Tubulin-specific chaperone A, here from a budding yeast (Saccharomycetales), is a small helical protein that holds β-tubulin on its way to assembly.

Target sequence: MPPSTLEIKVNAIKRLTKERGIYAQEVKDQQAQVQALKDQDADVYEIKKQEEVLEEGQRMIPELEDKIATHRQALKEYLETYSGDEDVTEAKELVA

The site is mostly helical. On the target, a basic stretch around R15 and K18 gives way to acidic E19, while E52 and E56 form an acidic patch. Between the charges lie nonpolar residues such as L16, V53, M60 and L64, with P2 and P3 in a loop at one end.

The binder is a helical miniprotein of 90 residues, and every mutation below is made in it.

Starting binder: SAREEVVRLLRELRGNPRLLRRVLRRLEVRAYDSEGTDEAAMVLGEAIDATGDEERFERLLERFREVLREVDDRIAEEYLEIIEKLRRRQ

The predicted pose of the binder on its target:
Amino acid sequence: MPPSTLEIKVNAIKRLTKERGIYAQEVKDQQAQVQALKDQDADVYEIKKQEEVLEEGQRMIPELEDKIATHRQALKEYLETYSGDEDVTEAKELVA
Amino acid sequence: SAREEVVRLLRELRGNPRLLRRVLRRLEVRAYDSEGTDEAAMVLGEAIDATGDEERFERLLERFREVLREVDDRIAEEYLEIIEKLRRRQ
């Protein structure tokens, strides 16, 4: 059974928020890894490779924040005219 | 095709669950960028949750394959590029 529009919008916010938390932790771990490699005088090309991974993760955070905000606004607008019979409690909490 | 290659590579990555989950997460985030890919994003999210369940994961891969038939070729090519990029960083 295909998901409803409400289910899709609610799921998007929940998943993106979870992913933001996961990426934030991965950035923190990657920062520690890069520093450990430098402290060990690891190969300069390996350090550069790991710095590129770190920078990509850092760029993902503001991108995820923008996506979450966009999806929250879309859900808020959708709820303003919602006339269906689905339970909207969680949706309303996400946009509060 | 890019669509077939994406599914094949995801199936191959079952031997490396940590990389598989990183790939699936990145694809999921990208899928929330594009109109017409909301179902792909949901299937990818379920697949992340199912990486430890071989039978369920295979069913989700088949569902993902079906969803990919409905997306633009450029989107499938972007997914392929993401997979290849993350594999190289390993």

All structures here, and all gains, losses and ties, come from computation rather than measurement.

## Mutant 1: R26N, K85L, R88K

If R26N, K85L and R88K were made, binding would probably be badly compromised. The binder's R26, in helix 2, and K85, in helix 5, both form salt bridges to target E56, and R26 also lies against target M60. Asparagine hardly reaches either, leucine makes no lasting contact, and the binder shifts position. Residue 88 stays off the target. Leaving E56 short of positive partners is a plausible cause.

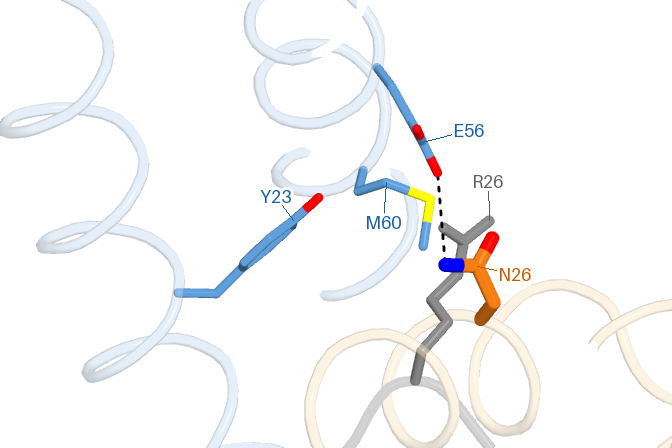
R26N near target Y23, E56 and M60, with the old side chain in gray, the new one in orange and target residues in blue. In every panel, a dashed line is a polar contact in that particular model; only those that persist from model to model count as bonds in the text.

## Mutant 2: R26L, V29T, Y32R

Consider R26L, V29T and Y32R. Relative to the starting design, predicted affinity falls sharply. Originally, binder V29 rests on target M60, L64 and K67, while Y32, in a loop, covers target A12, R15 and L16. The mutant cannot be placed reliably, so its contacts are unknown and no single mutation can be blamed.

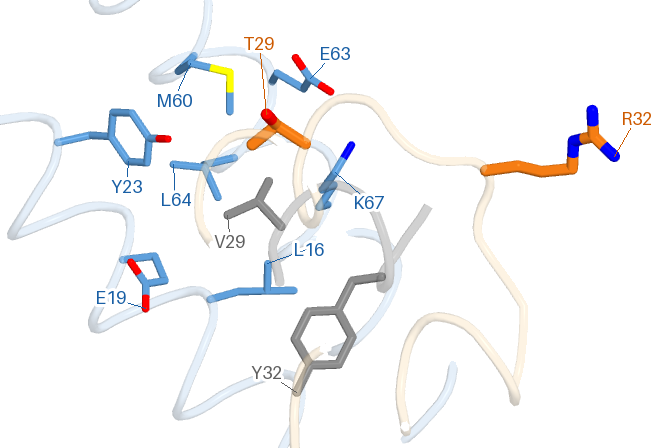
V29T and Y32R overlaid on the earlier pose, near target L16, M60, L64 and K67.

## Mutant 3: R26F, E28D

The computed effect of R26F with E28D is a large drop in target engagement. Phenylalanine lies against target E56 and M60 but cannot form a salt bridge. In helix 2, shortening E28 to aspartate loses its salt bridge to target R15, yet leaves a negative charge near target E19. Either loss could matter.

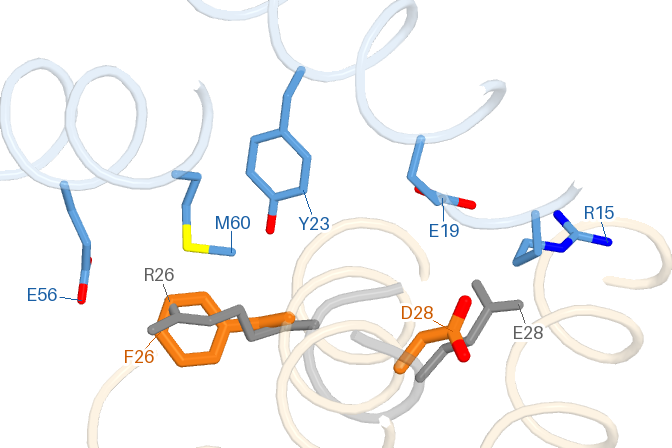
R26F and E28D with target R15, E19, E56 and M60.

## Mutant 4: R26M, E28R, Y32P

Against the target, R26M, E28R and Y32P are predicted to make a far worse binder. No trustworthy pose emerges. On chemistry alone, methionine cannot pair with target E56, arginine reverses the charge facing target R15, and proline constrains the loop.

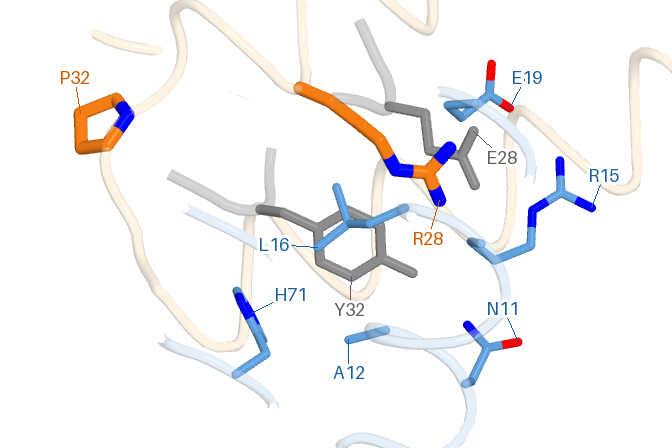
E28R and Y32P overlaid on the earlier pose, near target N11, R15, L16 and E19.

## Mutant 5: R25Q, R26S

With R25Q and R26S, the modelled grip loosens greatly. Binder R25, in helix 2, lies along target E19 and I22 and forms a salt bridge to E19. Glutamine substitutes a hydrogen bond and leaves I22, while serine at 26 loses hold of the target. The acidic surface probably misses these long, positive side chains.

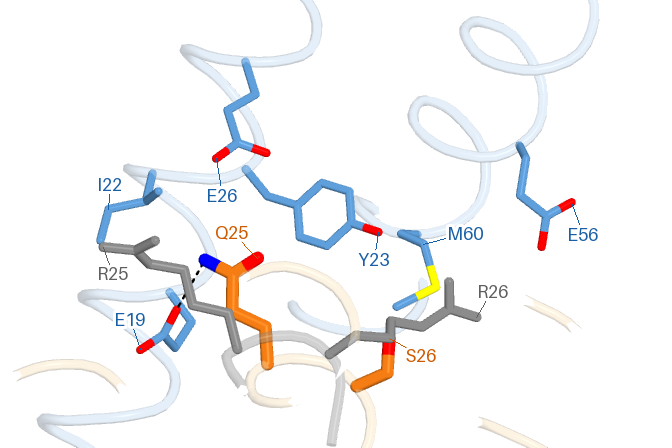
R25Q and R26S with target E19, I22, E56 and M60.

## Mutant 6: R89L

Under R89L, interaction with the target is predicted to be favored. This helix 5 residue trades a salt bridge to target E56 for packing against target E52 and V53, and the binder's R88 now pairs with E52. Since binder R26 and K85 already serve E56, a nonpolar contact is probably worth more here than extra charge. R89L is carried forward as the best design so far.

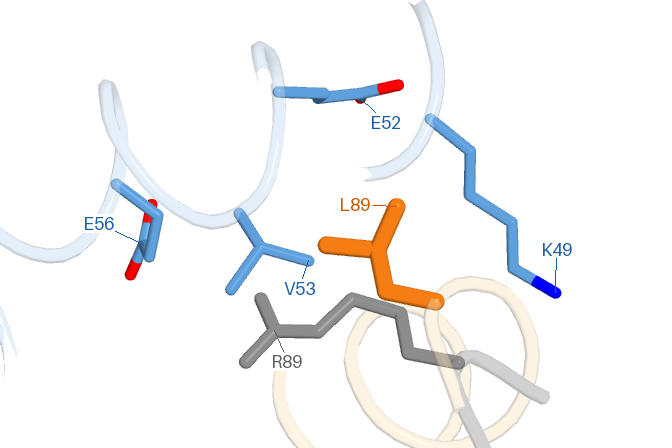
R89L with target K49, E52, V53 and E56.

## Mutant 7: Y32R

If Y32R were added, binding would probably suffer. Like tyrosine, arginine hydrogen-bonds to target N11 and lies over target A12, R15 and L16. However, it brings a positive charge close to R15, and the backbone hydrogen bond to target H71 goes, as does binder R88's salt bridge. A cation may suit this basic neighborhood poorly.

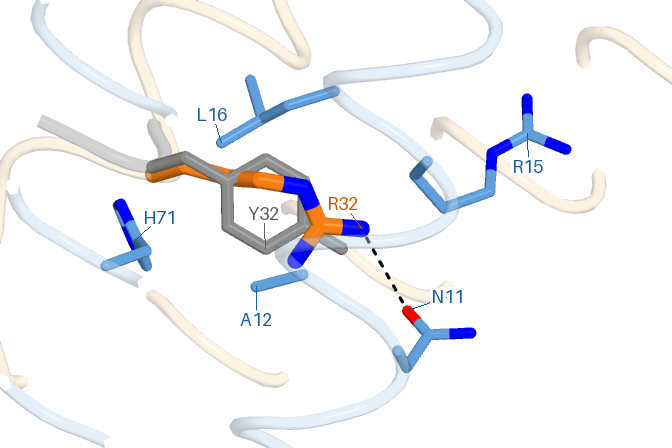
Y32R with target N11, A12, R15, L16 and H71.

## Mutant 8: Y32R, Q90M

Consider Y32R together with Q90M. Predicted affinity is lower than for the best design so far. Arginine again loses the hydrogen bond to target H71, though no close approach of like charges appears this time. At the binder's tip, Q90 makes a backbone hydrogen bond to target K49, whereas methionine only grazes K49 and V53. Binder K85 and R88 also lose their salt bridges. Y32R alone could account for the decline.

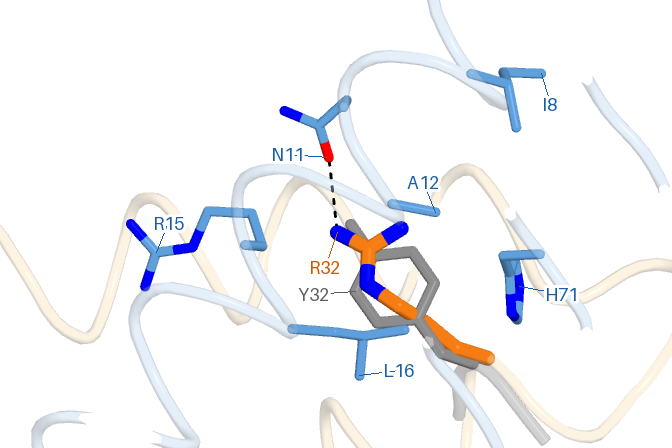
Y32R with target I8, N11, R15, L16 and H71.

## Mutant 9: E28I, V29I

The computed effect of E28I and V29I leaves engagement comparable to the best design so far. Isoleucine at 28 still touches target R15, giving up the salt bridge but also the repulsion from target E19. Isoleucine at 29 keeps target M60 and L64, and exchanges E19 and K67 for Y23. These trades may cancel, and neither mutation is kept.

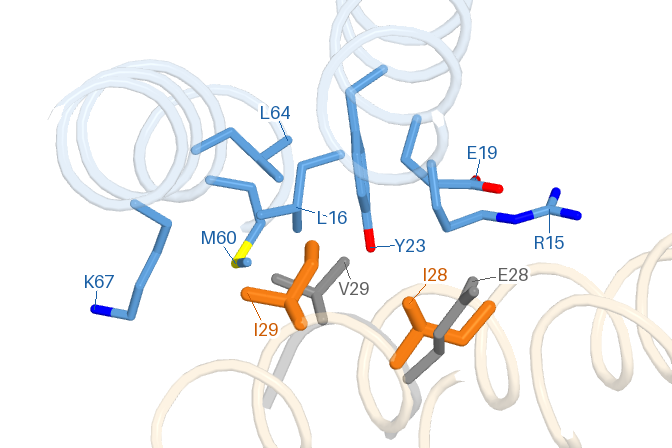
E28I and V29I with target R15, E19, Y23, M60 and L64.

## Mutant 10: M42Y, I48L, R87I

Together, M42Y, I48L and R87I make for a better binder in the prediction. In helix 3, M42 touches only target P3, while tyrosine's broad ring extends to target I8 and N11 as well. Residue 48 skims target R15 and E19 both before and after, and residue 87, in helix 5, stays clear. The ring is the likeliest contributor, though it is not tested alone. All three join R89L in the best design so far.

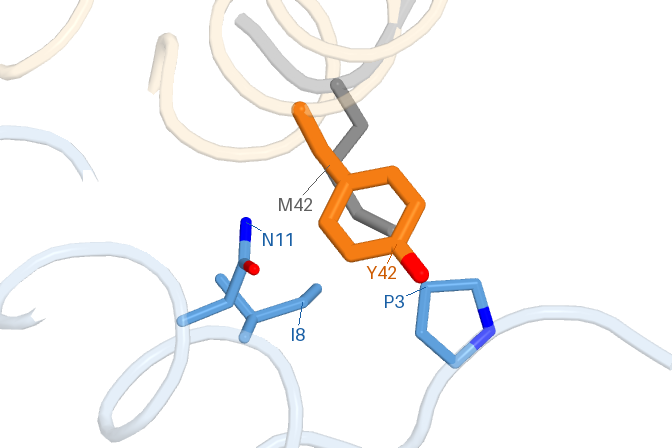
M42Y with target P3, I8 and N11.

## Mutant 11: R26K

With R26K, the predicted grip loosens dramatically. Lysine keeps both the salt bridge to target E56 and the packing on target M60, so the local contacts do not explain the drop. Farther away, binder Y32 loses hydrogen bonds to target N11 and K67. Charge alone seems insufficient at 26, where arginine's reach and flat, hydrogen-bonding tip may matter.

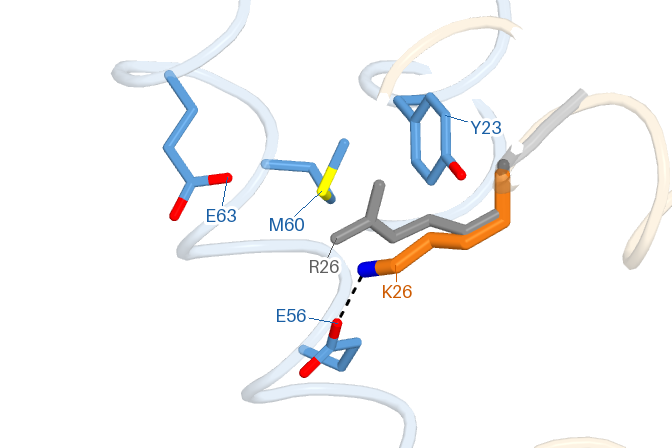
R26K with target Y23, E56, M60 and E63.

## Mutant 12: R30K

Under R30K, the modelled interaction is essentially unaffected. R30, in helix 2, sits near the like charge of target K67, and lysine has no lasting contact. Binder E35 gains a salt bridge to target K9, while Y32 loses the same hydrogen bonds as in the previous mutant, suggesting that their loss does not explain that result. R30K is not kept.

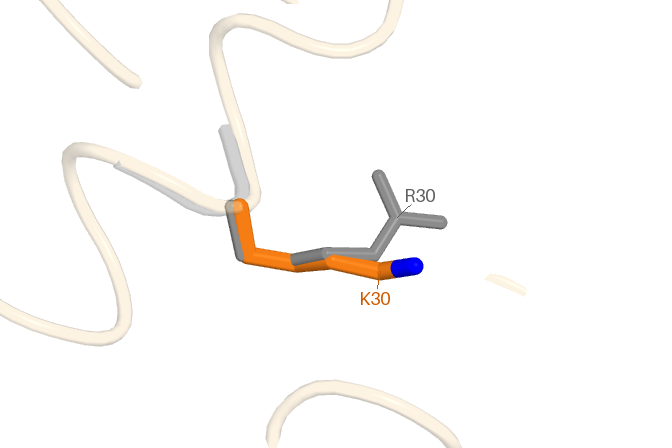
R30K, with no target residue near enough to draw.

## Mutant 13: R25Q, R26A

If R25Q and R26A were made, binding would probably be severely weakened. Binder R25 now spans target E19, I22 and Y23, but glutamine retains only packing on E19. Alanine at 26 abandons target E56 and M60 and just brushes Y23. As with R25Q and R26S, charge and contact area go together.

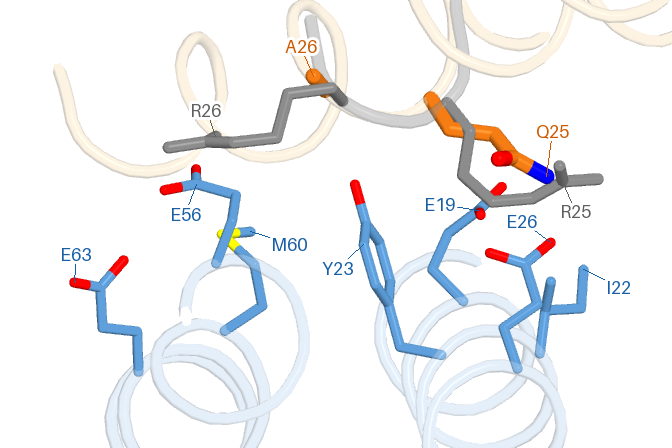
R25Q and R26A with target E19, I22, Y23, E56 and M60.

## Mutant 14: R25M, D33S

Consider R25M and D33S. Predicted affinity drops far below that of the best design so far. Methionine preserves the packing on target E19, I22 and Y23, but not the salt bridge to E19. In the loop, D33 is only marginally in contact with target K67 and H71, and serine gains a hydrogen bond to K67. Each mutation removes a charge that complements the target, but their effects cannot be separated.

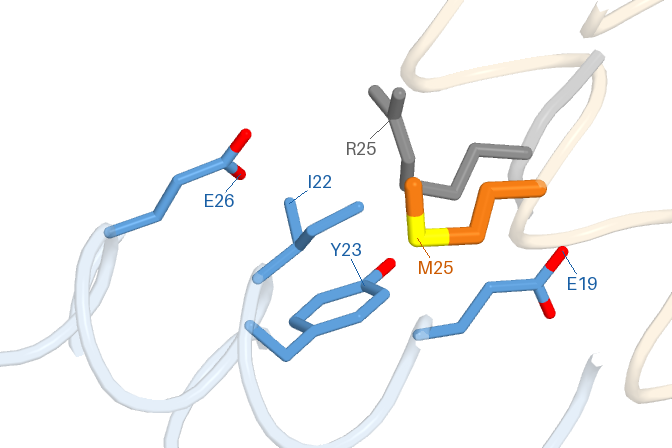
R25M with target E19, I22, Y23 and E26.

## Mutant 15: D38E, K85L

The computed effect of D38E and K85L is reduced engagement. Residue 38, in helix 3, touches target I8 either way. Leucine at 85 escapes the like charge of target R59 but gives up the salt bridge to target E56. Unlike leucine at 89, it finds no packing in return, which may explain the loss.

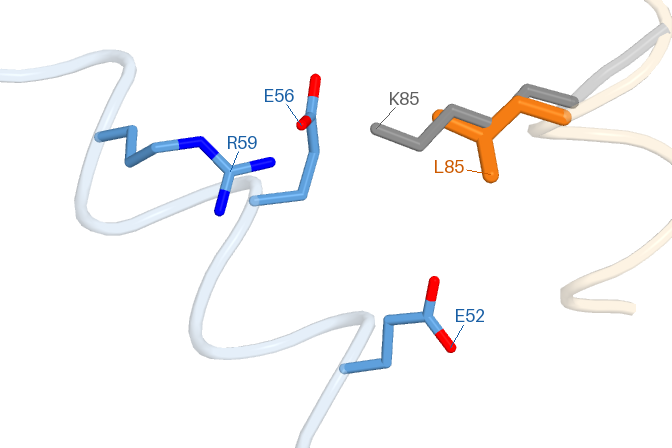
K85L with target E52, E56 and R59.

## Mutant 16: V43Y, Y79M

V43Y and Y79M are expected to make a better binder against the target. V43, in helix 3, has no lasting target contact, whereas tyrosine just reaches target P2 and P3. Binder E39 also settles against target I8. Residue 79, in helix 5, stays off the interface. Such light contacts hardly explain the gain, and an effect on the binder's own packing is possible. Both mutations enter the best design so far.

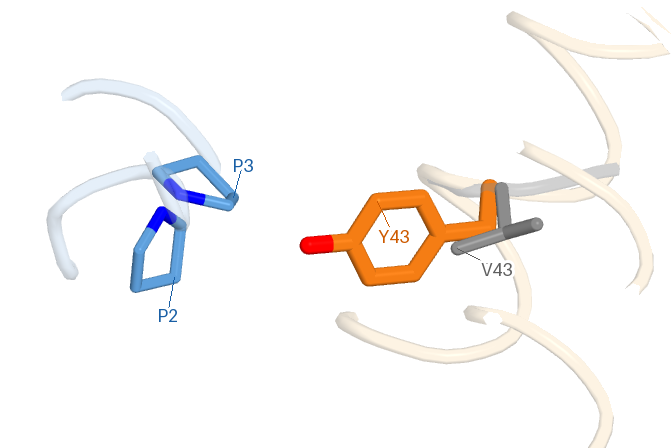
V43Y with target P2 and P3.

## Mutant 17: R25M, Y32N

With R25M and Y32N, the modelled grip neither tightens nor loosens appreciably. Methionine again keeps the packing and loses the salt bridge to target E19. Asparagine leaves target A12 but retains L16 and a backbone hydrogen bond to K67. Binder E46 replaces E28 as a salt-bridge partner of target R15. In this combination, neither the charge at 25 nor the ring at 32 appears essential, so the earlier drop with R25M may owe something to D33S. Neither mutation is kept.

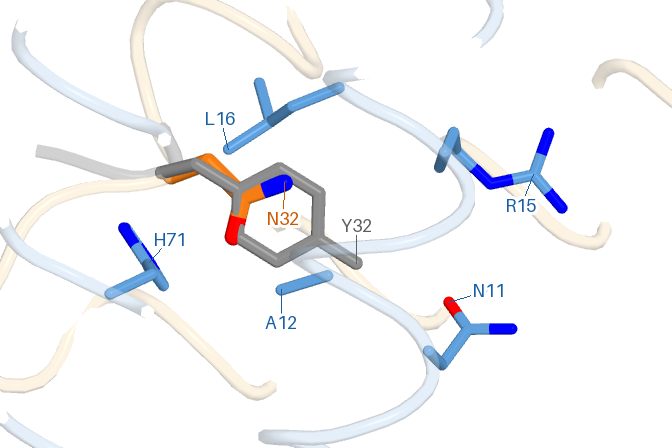
Y32N with target N11, A12, R15, L16 and H71.

## Mutant 18: V29W, L48D

Under V29W and L48D, the predicted interaction is strongly disfavored. Tryptophan keeps target M60 and L64, reaches Y23 and hydrogen-bonds to E19, but loses K67. Meanwhile, binder R25 loses its salt bridge and its packing on target I22 and Y23, perhaps crowded out by the ring. Aspartate at 48 pairs with target R15 but sits near the like charge of E19. Either mutation could be responsible.

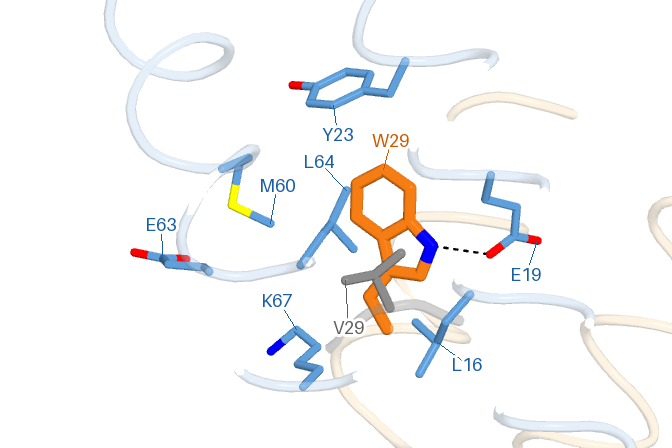
V29W with target E19, Y23, M60, L64 and K67.

## What this target wants

The best design overall is mutant 16, carrying M42Y, V43Y, I48L, Y79M, R87I and R89L. It is predicted to bind far better than the start, with a confidently modelled interface.

Final binder: SAREEVVRLLRELRGNPRLLRRVLRRLEVRAYDSEGTDEAAYYLGEALDATGDEERFERLLERFREVLREVDDRIAEEMLEIIEKLIRLQ

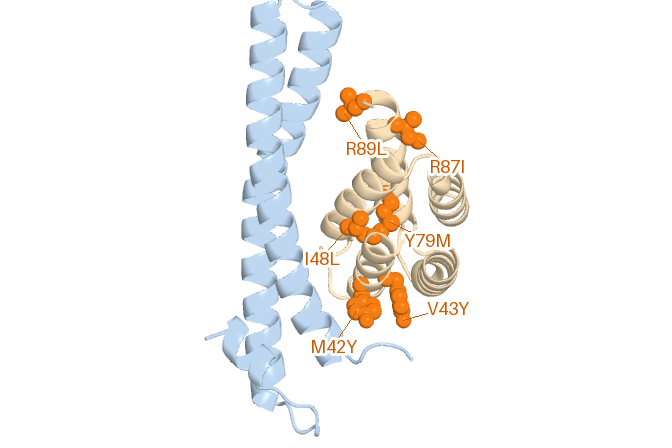
The final complex, with the target in pale blue, the binder in pale orange and side chains that differ from the start as orange spheres.

The predictions favor keeping the center of helix 2 intact. Above all, they favor arginine at binder position 26, against target E56 and M60: every mutant that replaces it fares far worse, even lysine alone. Position 29 suits a modest branched, nonpolar side chain against target M60 and L64. Position 25 suits a long one across target E19, I22 and Y23, with arginine the safer choice. Binder E28, D33 and D49 complement target R15 and K67, although E28 can be replaced in at least one combination.

The predicted gains come at the edges. Helix 5 does best with leucine at 89 against target E52 and V53, while K85 and R88 pair with target E56 and E52. In helix 3, tyrosines at 42 and 43 near target P3 are part of favored combinations, though neither is tested alone.

The predictions argue against arginine at binder position 32, where neutral tyrosine or, in one pairing, asparagine serves. They also suggest avoiding a bulky ring at 29 together with an acid at 48, and giving up a salt bridge to target E56 without gaining packing in return.